Our starting design is a nanobody modelled against a DNA-binding helix-turn-helix protein from Leptospira. Every structure and binding outcome that follows is computed, and none is measured.

The target sequence: MRASKKKESEKNVGFPERFRNLRLQKNLSQDELSKLVGIHANHLGRYERGLSKPSAETLQKLAEALDVSSDFLMAGASEDFAKAKFEDKDLLRMFQEIEKFPAEEKETIKKVLDAFLTKRKVQELSRA

The starting nanobody: EVQLVESGGGLVQAGGSLRLSCVASGILSSSHLLAWYRQPPGNERDWVATILRNSTNYADSVKGRFTVSRDNAKNTLYLQMNSLEPEDTATYYCWDNRRQIWGQGTLVTVSS

Backbone model:
């Protein structure tokens, strides 16, 4: 059984390797991605080899095609970005500790969280 | 779950025009990469056109004849097809790249 090391490798590499890995995860050849975003396949190959950098406009198109943010595609997951999105630092700390729990305990916690989120979602739908 | 429904296909003579529609049951935004593909009889599904924000891109075989557009208020993607040729005969599919979903397709038959 393969470990999920691929995800960590994507976070820990530069743009060329991250871009290639994300493209492969989508099962897209360079030619297929080229067609979707309107960028010549030669340019995509050069990006993956680190021989050139995409423009801001090109980066946005590639990020949308790969279903990630432009920030993630260019810089990877950064702890500063995650911290900026998580305003409640106590919640962030608790989730970081829960991640270390045995799988059975994590499943129990996820069920409780799902129940709360489902209850809130039902309340929001009743206003519509 | 969001669904895509294509419509507007049919039988048309060469040189004619058709406008295909793809209606989404969920919200479409300008940041969604939306595309049209087609599958000719007995062949693989081929890319036709993409729209992302204000940028459009077309397969060489359809440039100048087809126009892709969207109306986000109606959650609808369009493909205007002009100067149709028998080689355009195919089942046309819309693709929502964000959600990774296909529509069910609409058949276009171009007779000579």
């Amino acid at each position: 059984m393969r470990a999920s090391k691929k995800k960590e490798s994507e976070k820990n590499v530069g743009f060329p390797e991250r871009f290639r890995n994300l493209r492969l995860q989508k099962n897209l050849s360079q030619d297929e991605l080229s067609k979707l975003v309107g960028i010549h396949a030669n340019h995509l190959g050069r990006y993956e080899r680190g021989l050139s950098k995409p423009s801001a406009e090109t980066l946005q198109k590639l990020a949308e095609a790969l279903d990630v943010s432009s920030d993630f595609l260019m810089a990877g997951a950064s702890e500063d970005f995650a911290k900026a999105k998580f305003e409640d630092k106590d919640l962030l700390r608790m989730f970081q500790e829960i991640e270390k729990f045995p799988a059975e305990e994590k499943e129990t916690i996820k069920k409780v969280l799902d129940a709360f989120l489902t209850k809130r979602k039902v309340q929001e739908l009743s206003r519509a | 779950e969001v669904q895509l429904v294509e419509s507007g296909g049919g039988l048309v003579q060469a040189g004619g025009s058709l406008r295909l529609s793809c209606v989404a049951s969920g919200i479409l935004s300008s940041s969604h990469l939306l595309a049209w593909y087609r599958q000719p009889p007995g062949n693989e599904r081929d890319w036709v056109a993409t729209i992302l924000r204000n940028s459009t891109n077309y397969a060489d075989s359809v440039k100048g004849r087809f126009t892709v557009s969207r109306d986000n208020a109606k959650n609808t993607l369009y493909l205007q097809m002009n100067s149709l040729e028998p080689e355009d005969t195919a089942t046309y599919y819309c693709w929502d790249n964000r959600r990774q979903i296909w529509g069910q397709g609409t058949l276009v038959t171009v007779s000579s």

We number sequentially along each chain, without an antibody numbering scheme. The binder's L33 in CDR1, framework Y37 and T50 in CDR2 gather around the target's L36, with T50 also hydrogen bonding to its backbone. L33 touches the target's A65 too. Nearby, the binder's W47 rests on K35, its N57 on G38, and its L52 on the helical residues K61 and E64. From CDR3, N97 hydrogen bonds to the backbone of the target's A65, and R98 forms a salt bridge with D67. Each mutant is compared with the best design so far, which we call the parent sequence.

We begin with the binder carrying H32->R, which is predicted to outperform the parent sequence. This CDR1 histidine has no steady contact, and the arginine only grazes the target's acidic D67. Elsewhere, the binder's L52 gains the target's V37, and the backbone of its N97 bonds to K26. The benefit may therefore be partly indirect. We keep R32.

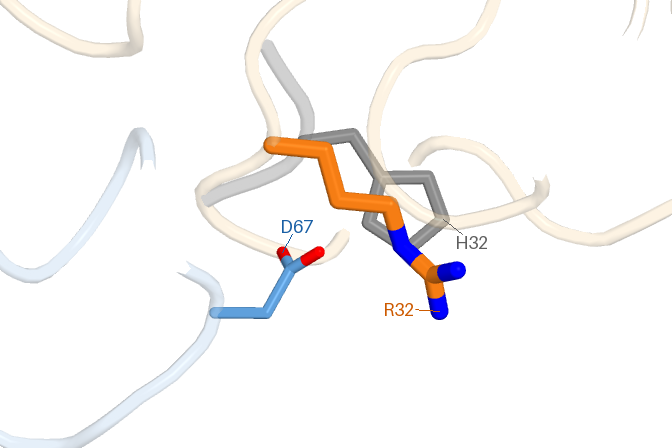
H32->R near the target's D67, with the old binder laid onto the new pose; in close-ups the old side chain is gray, the new one orange and target residues blue. The close-ups each come from a single predicted structure, whose polar contacts are dashed; the text goes by what most predictions agree on, which may be fewer bonds.

For I27->V, predicted affinity is about level with the parent sequence. Neither side chain at this CDR1 position steadily touches the target. The binder's N97 loses its bond to K26 and its R98 leaves D67, apparently at little cost. I27 stays.

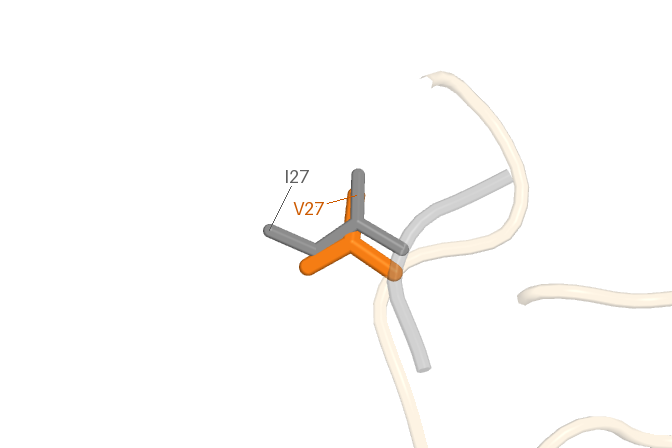
I27->V, with the old binder laid onto the new pose and no target residue close enough to draw.

Set against the parent sequence, the L33->D mutant is predicted to bind less well. The CDR1 leucine lies against the target's L36 and A65, whereas the aspartate mutant has no reliable pose. A charge probably suits this nonpolar patch poorly, and we keep the leucine.

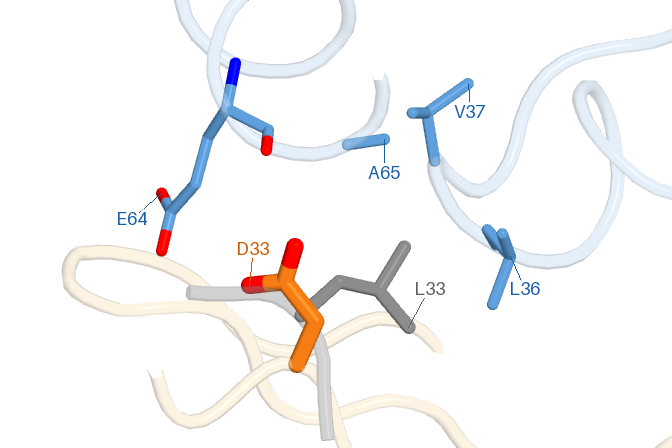
L33->D with the target's L36, V37, E64 and A65.

When N97->R enters CDR3, predicted binding declines. The asparagine has hydrogen bonds to the target's K26 and the backbone of A65. Arginine merely leans on K26, placing like charges together, although the binder's W95 picks up L36. Since the K26 bond has already proved dispensable in the model, the A65 bond is likely the costlier loss. N97 remains.

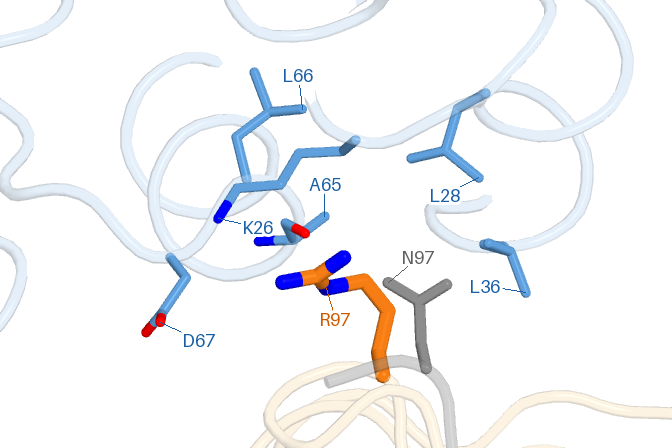
N97->R among the target's K26, L36, A65 and D67.

After T50->W, modelled binding falls sharply. This CDR2 threonine both packs against the target's L36 and hydrogen bonds to its backbone. With tryptophan, the model cannot place the binder with confidence. The large ring presumably cannot fit where the small hydroxyl-bearing side chain does, so T50 stays.

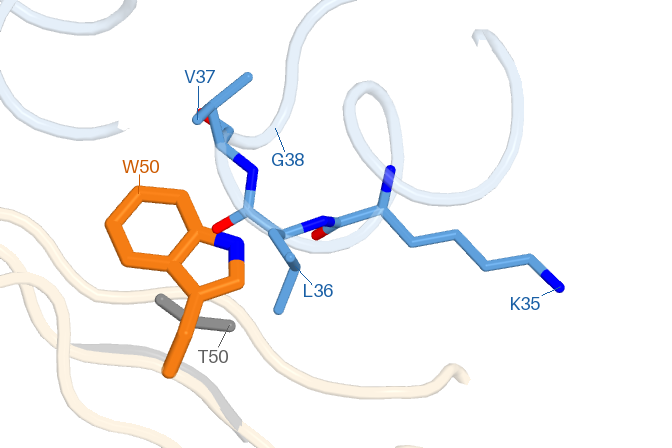
T50->W, laid onto the earlier pose beside the target's K35, L36, V37 and G38.

Next is the binder carrying N54->Q, which is predicted to roughly match the parent sequence. This lengthens a CDR2 amide by one carbon, and neither version holds a steady contact. The bond from the binder's N97 to the target's K26 again disappears without evident penalty. We retain N54.

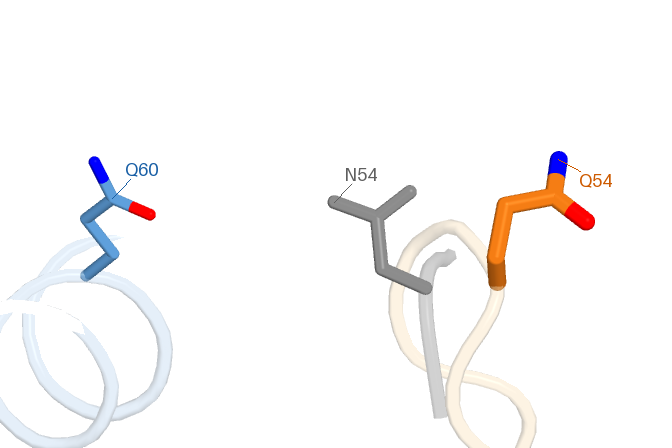
N54->Q near the target's Q60.

For R98->K, predicted affinity comes out about the same. The CDR3 arginine rests against the target's D67, while lysine keeps the charge but finds no steady partner, and the bond from the binder's N97 to K26 also goes. The D67 contact seems to contribute little. The parent sequence is unchanged.

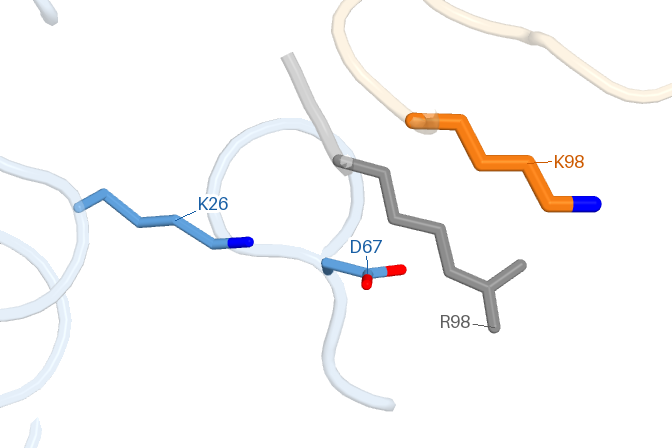
R98->K with the target's K26 and D67.

We compare a mutant combining T50->M, N54->Q and R98->H with the parent sequence, and its predicted binding is far inferior. No dependable pose emerges. N54->Q was neutral alone, and R98's contact with the target's D67 looked expendable. Suspicion falls on methionine, which lacks the hydroxyl T50 offers to the backbone of the target's L36, though this mutant does not isolate it. We take none of the three.

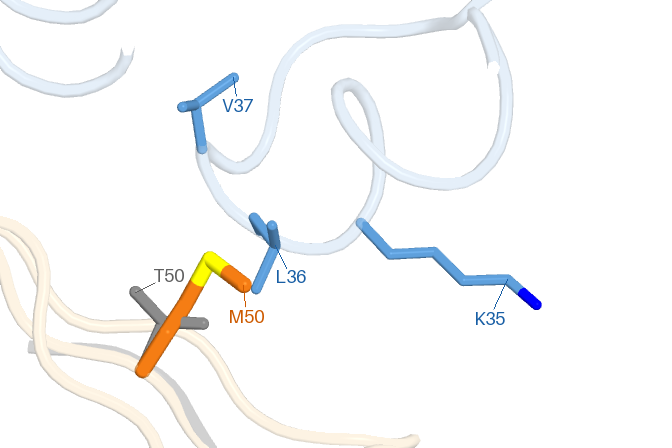
T50->M from the triple mutant, laid onto the earlier pose beside the target's K35, L36 and V37.

When R53->L is introduced into CDR2, predicted binding improves. Arginine touches the target's E64 without forming a salt bridge, while leucine lies across both Q60 and E64. The pose shifts, and the binder's S55 gains a hydrogen bond to K61, while its N97 lets go of K26 and its R98 loosens from D67. Polar side chains have nonpolar stems, and leucine plausibly covers those better. L53 joins the parent sequence.

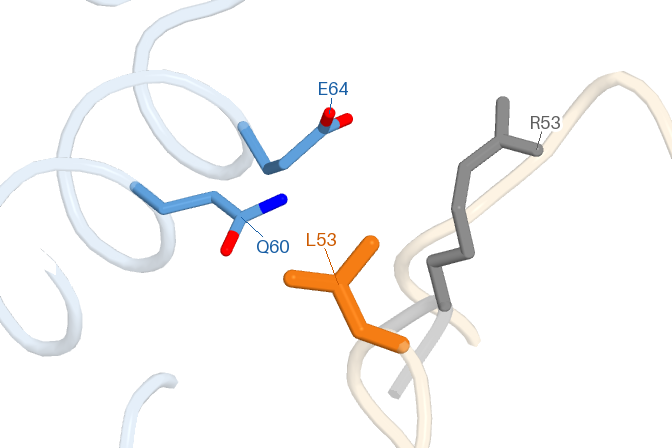
R53->L against the target's Q60 and E64.

With A35->N, T50->R and L52->V together, computed binding is much weaker. In the parent sequence, the binder's A35 brushes the target's L36, its T50 bonds to that residue's backbone, and its L52 covers V37, K61 and E64. The mutant has no convincing pose. Another large replacement for T50 is a plausible cause, but we cannot separate the three changes, and all are dropped.

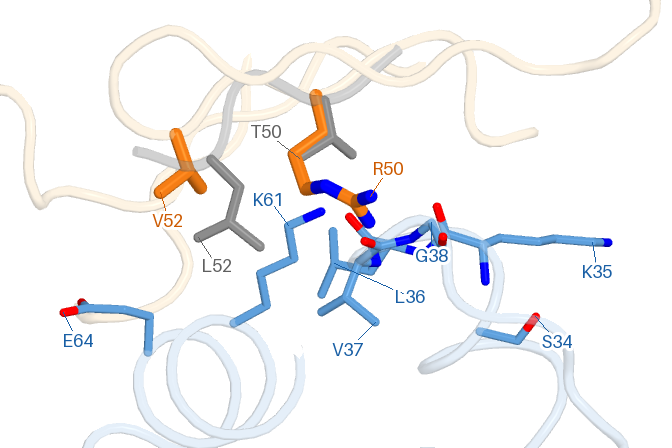
T50->R and L52->V, laid onto the earlier pose near the target's L36, V37, K61 and E64.

Now the binder carries L52->R, L53->Y and R98->N, and it is predicted to fall far short of the parent sequence. The two CDR2 leucines cover the target's V37, Q60, K61 and E64, while the binder's R98 only skims D67. The model finds no trustworthy pose for the mutant. Arginine beside the target's K61 could be unfavorable, but the blame cannot be assigned to one change. The parent sequence stands.

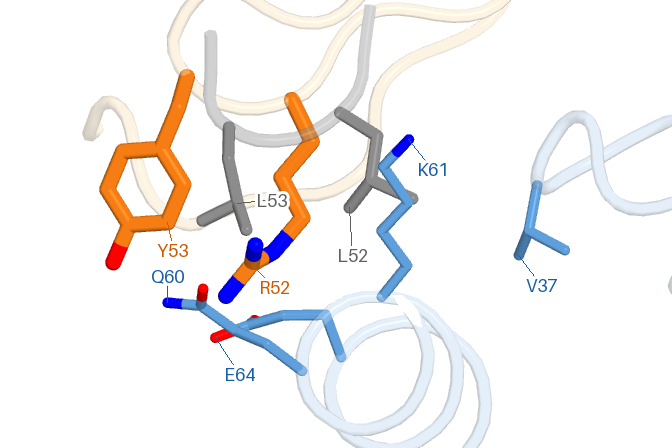
L52->R and L53->Y, laid onto the earlier pose by the target's V37, Q60, K61 and E64.

For A35->T in CDR1, we see a loss of predicted affinity. Both residues only brush the target's L36, but the pose moves and the binder's T50 loses its hydrogen bond to the L36 backbone. The branched side chain may nudge the binder out of position. We keep alanine.

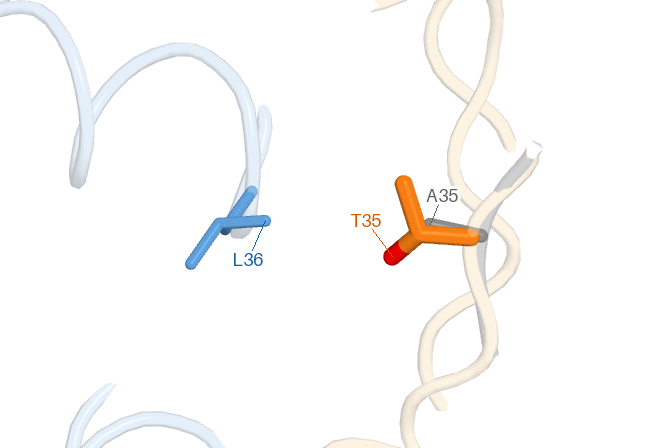
A35->T beside the target's L36, with the old binder laid onto the new pose.

Against the parent sequence, the R32->W mutant is predicted to bind far less well. By now, the binder's R32 packs against the target's E64 and forms a salt bridge with it. Tryptophan has no charge and hardly reaches E64. The pose shifts and the binder's R98 takes up a salt bridge with E64, but this apparently cannot compensate. R32 stays.

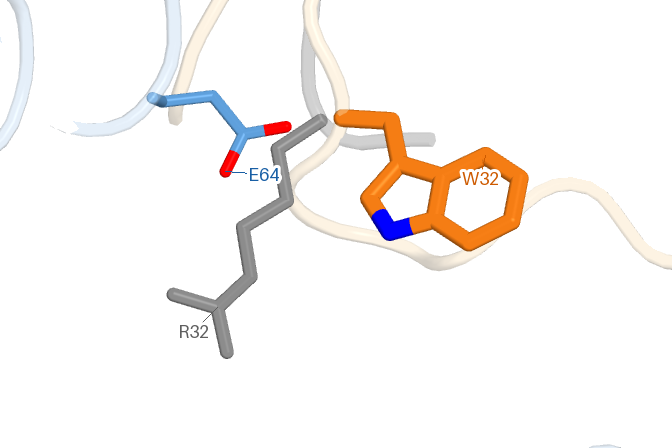
R32->W near the target's E64, with the old binder laid onto the new pose.

When N57->Y goes into CDR2, predicted binding drops steeply. The asparagine sits against the target's G38, in a loop, and the tyrosine mutant cannot be confidently positioned. Glycine allows a close approach to the backbone, which may leave no room for a ring. We retain N57.

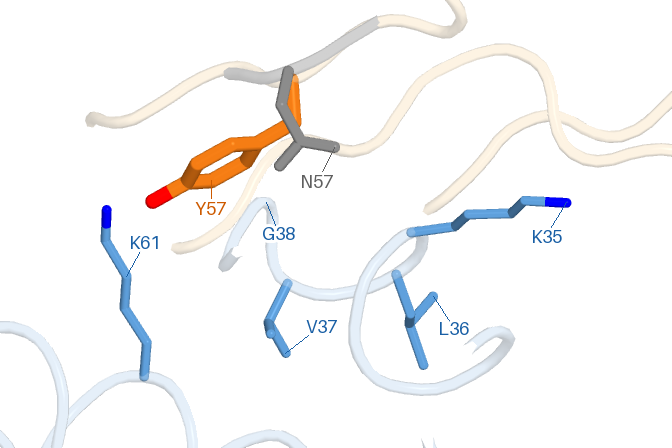
N57->Y, laid onto the earlier pose near the target's L36, V37, G38 and K61.

After L28->S, L52->I and L53->F together, modelled binding is stronger. The binder's position 28, in CDR1, has no steady contact before or after. In CDR2, I52 keeps the target's K61 and E64 but gives up V37, and F53 adds K61 to the Q60 and E64 that leucine covered. A broad ring lying across these long side chains is an appealing explanation, though no change is tested alone. All three enter the parent sequence.

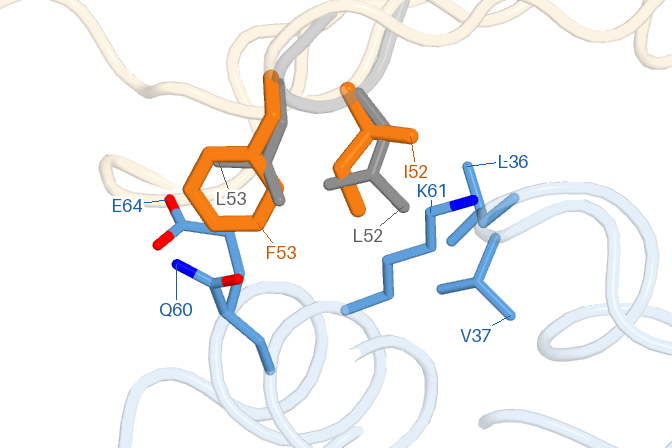
L52->I and L53->F with the target's V37, Q60, K61 and E64, the old binder laid onto the new pose.

Here the binder carries N57->M, and it is predicted to perform far below the parent sequence. Methionine keeps asparagine's contact with the target's G38 and adds V37, so the contacts do not explain the loss. Taken with tyrosine, it suggests that this position prefers a compact, polar side chain. N57 remains.

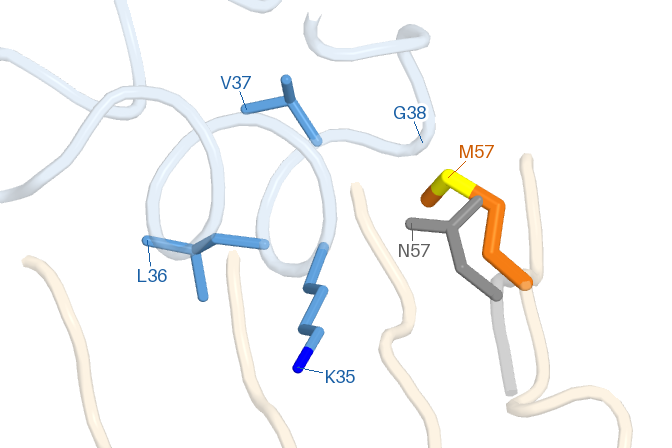
N57->M beside the target's K35, L36, V37 and G38.

For S55->R, predicted affinity goes down. The CDR2 serine hydrogen bonds to the target's K61. Arginine forms a salt bridge with the target's E57, but only packs against K61, and the binder's F53 loses its own contact with that lysine. The new ion pair seems not to repay the disruption around K61, so we keep serine.

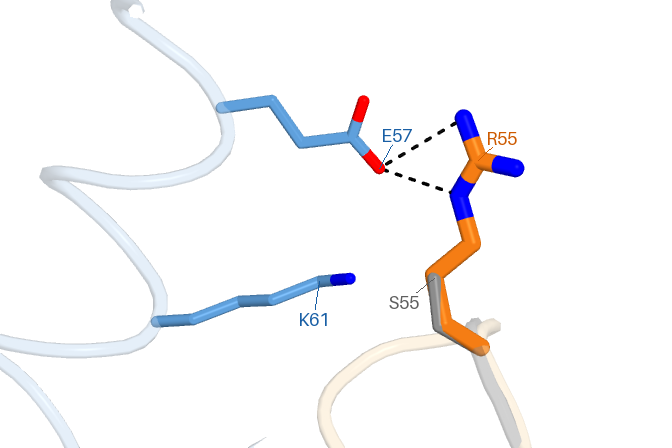
S55->R with the target's E57 and K61, the old binder laid onto the new pose.

The best design overall thus differs from the start by L28->S, H32->R, L52->I and R53->F. It is predicted to bind far better than the starting nanobody, with moderate confidence in the modelled interface.

Its sequence: EVQLVESGGGLVQAGGSLRLSCVASGISSSSRLLAWYRQPPGNERDWVATIIFNSTNYADSVKGRFTVSRDNAKNTLYLQMNSLEPEDTATYYCWDNRRQIWGQGTLVTVSS

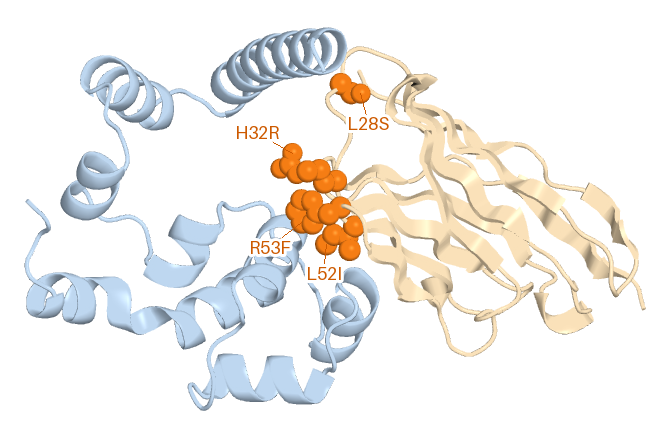
The final complex, with the target pale blue, the binder pale orange and side chains that differ from the start as orange spheres.

So what does this target want? The predictions favor a binder that covers two neighboring patches. On the target's stretch from K35 to G38, they favor a close fit: the binder's W47 on K35, a small hydroxyl-bearing T50 bonded to the L36 backbone, a tiny A35 nearby, and a compact, polar N57 against G38.

On the helix bearing the target's Q60, K61, E64 and A65, they favor hydrophobic side chains at binder positions 33, 52 and 53. Around these belong a few well-placed polar partners: the binder's R32 paired with E64, its S55 bonded to K61, and its N97 bonded to the A65 backbone. Conservative changes at binder positions 27, 54 and 98 make little predicted difference.

The predictions argue against added bulk at binder positions 35, 50 and 57, aspartate at 33, tryptophan at 32, and arginine at 55 or 97. They favor preserving the close fit and its backbone hydrogen bonds over simply adding another contact or salt bridge.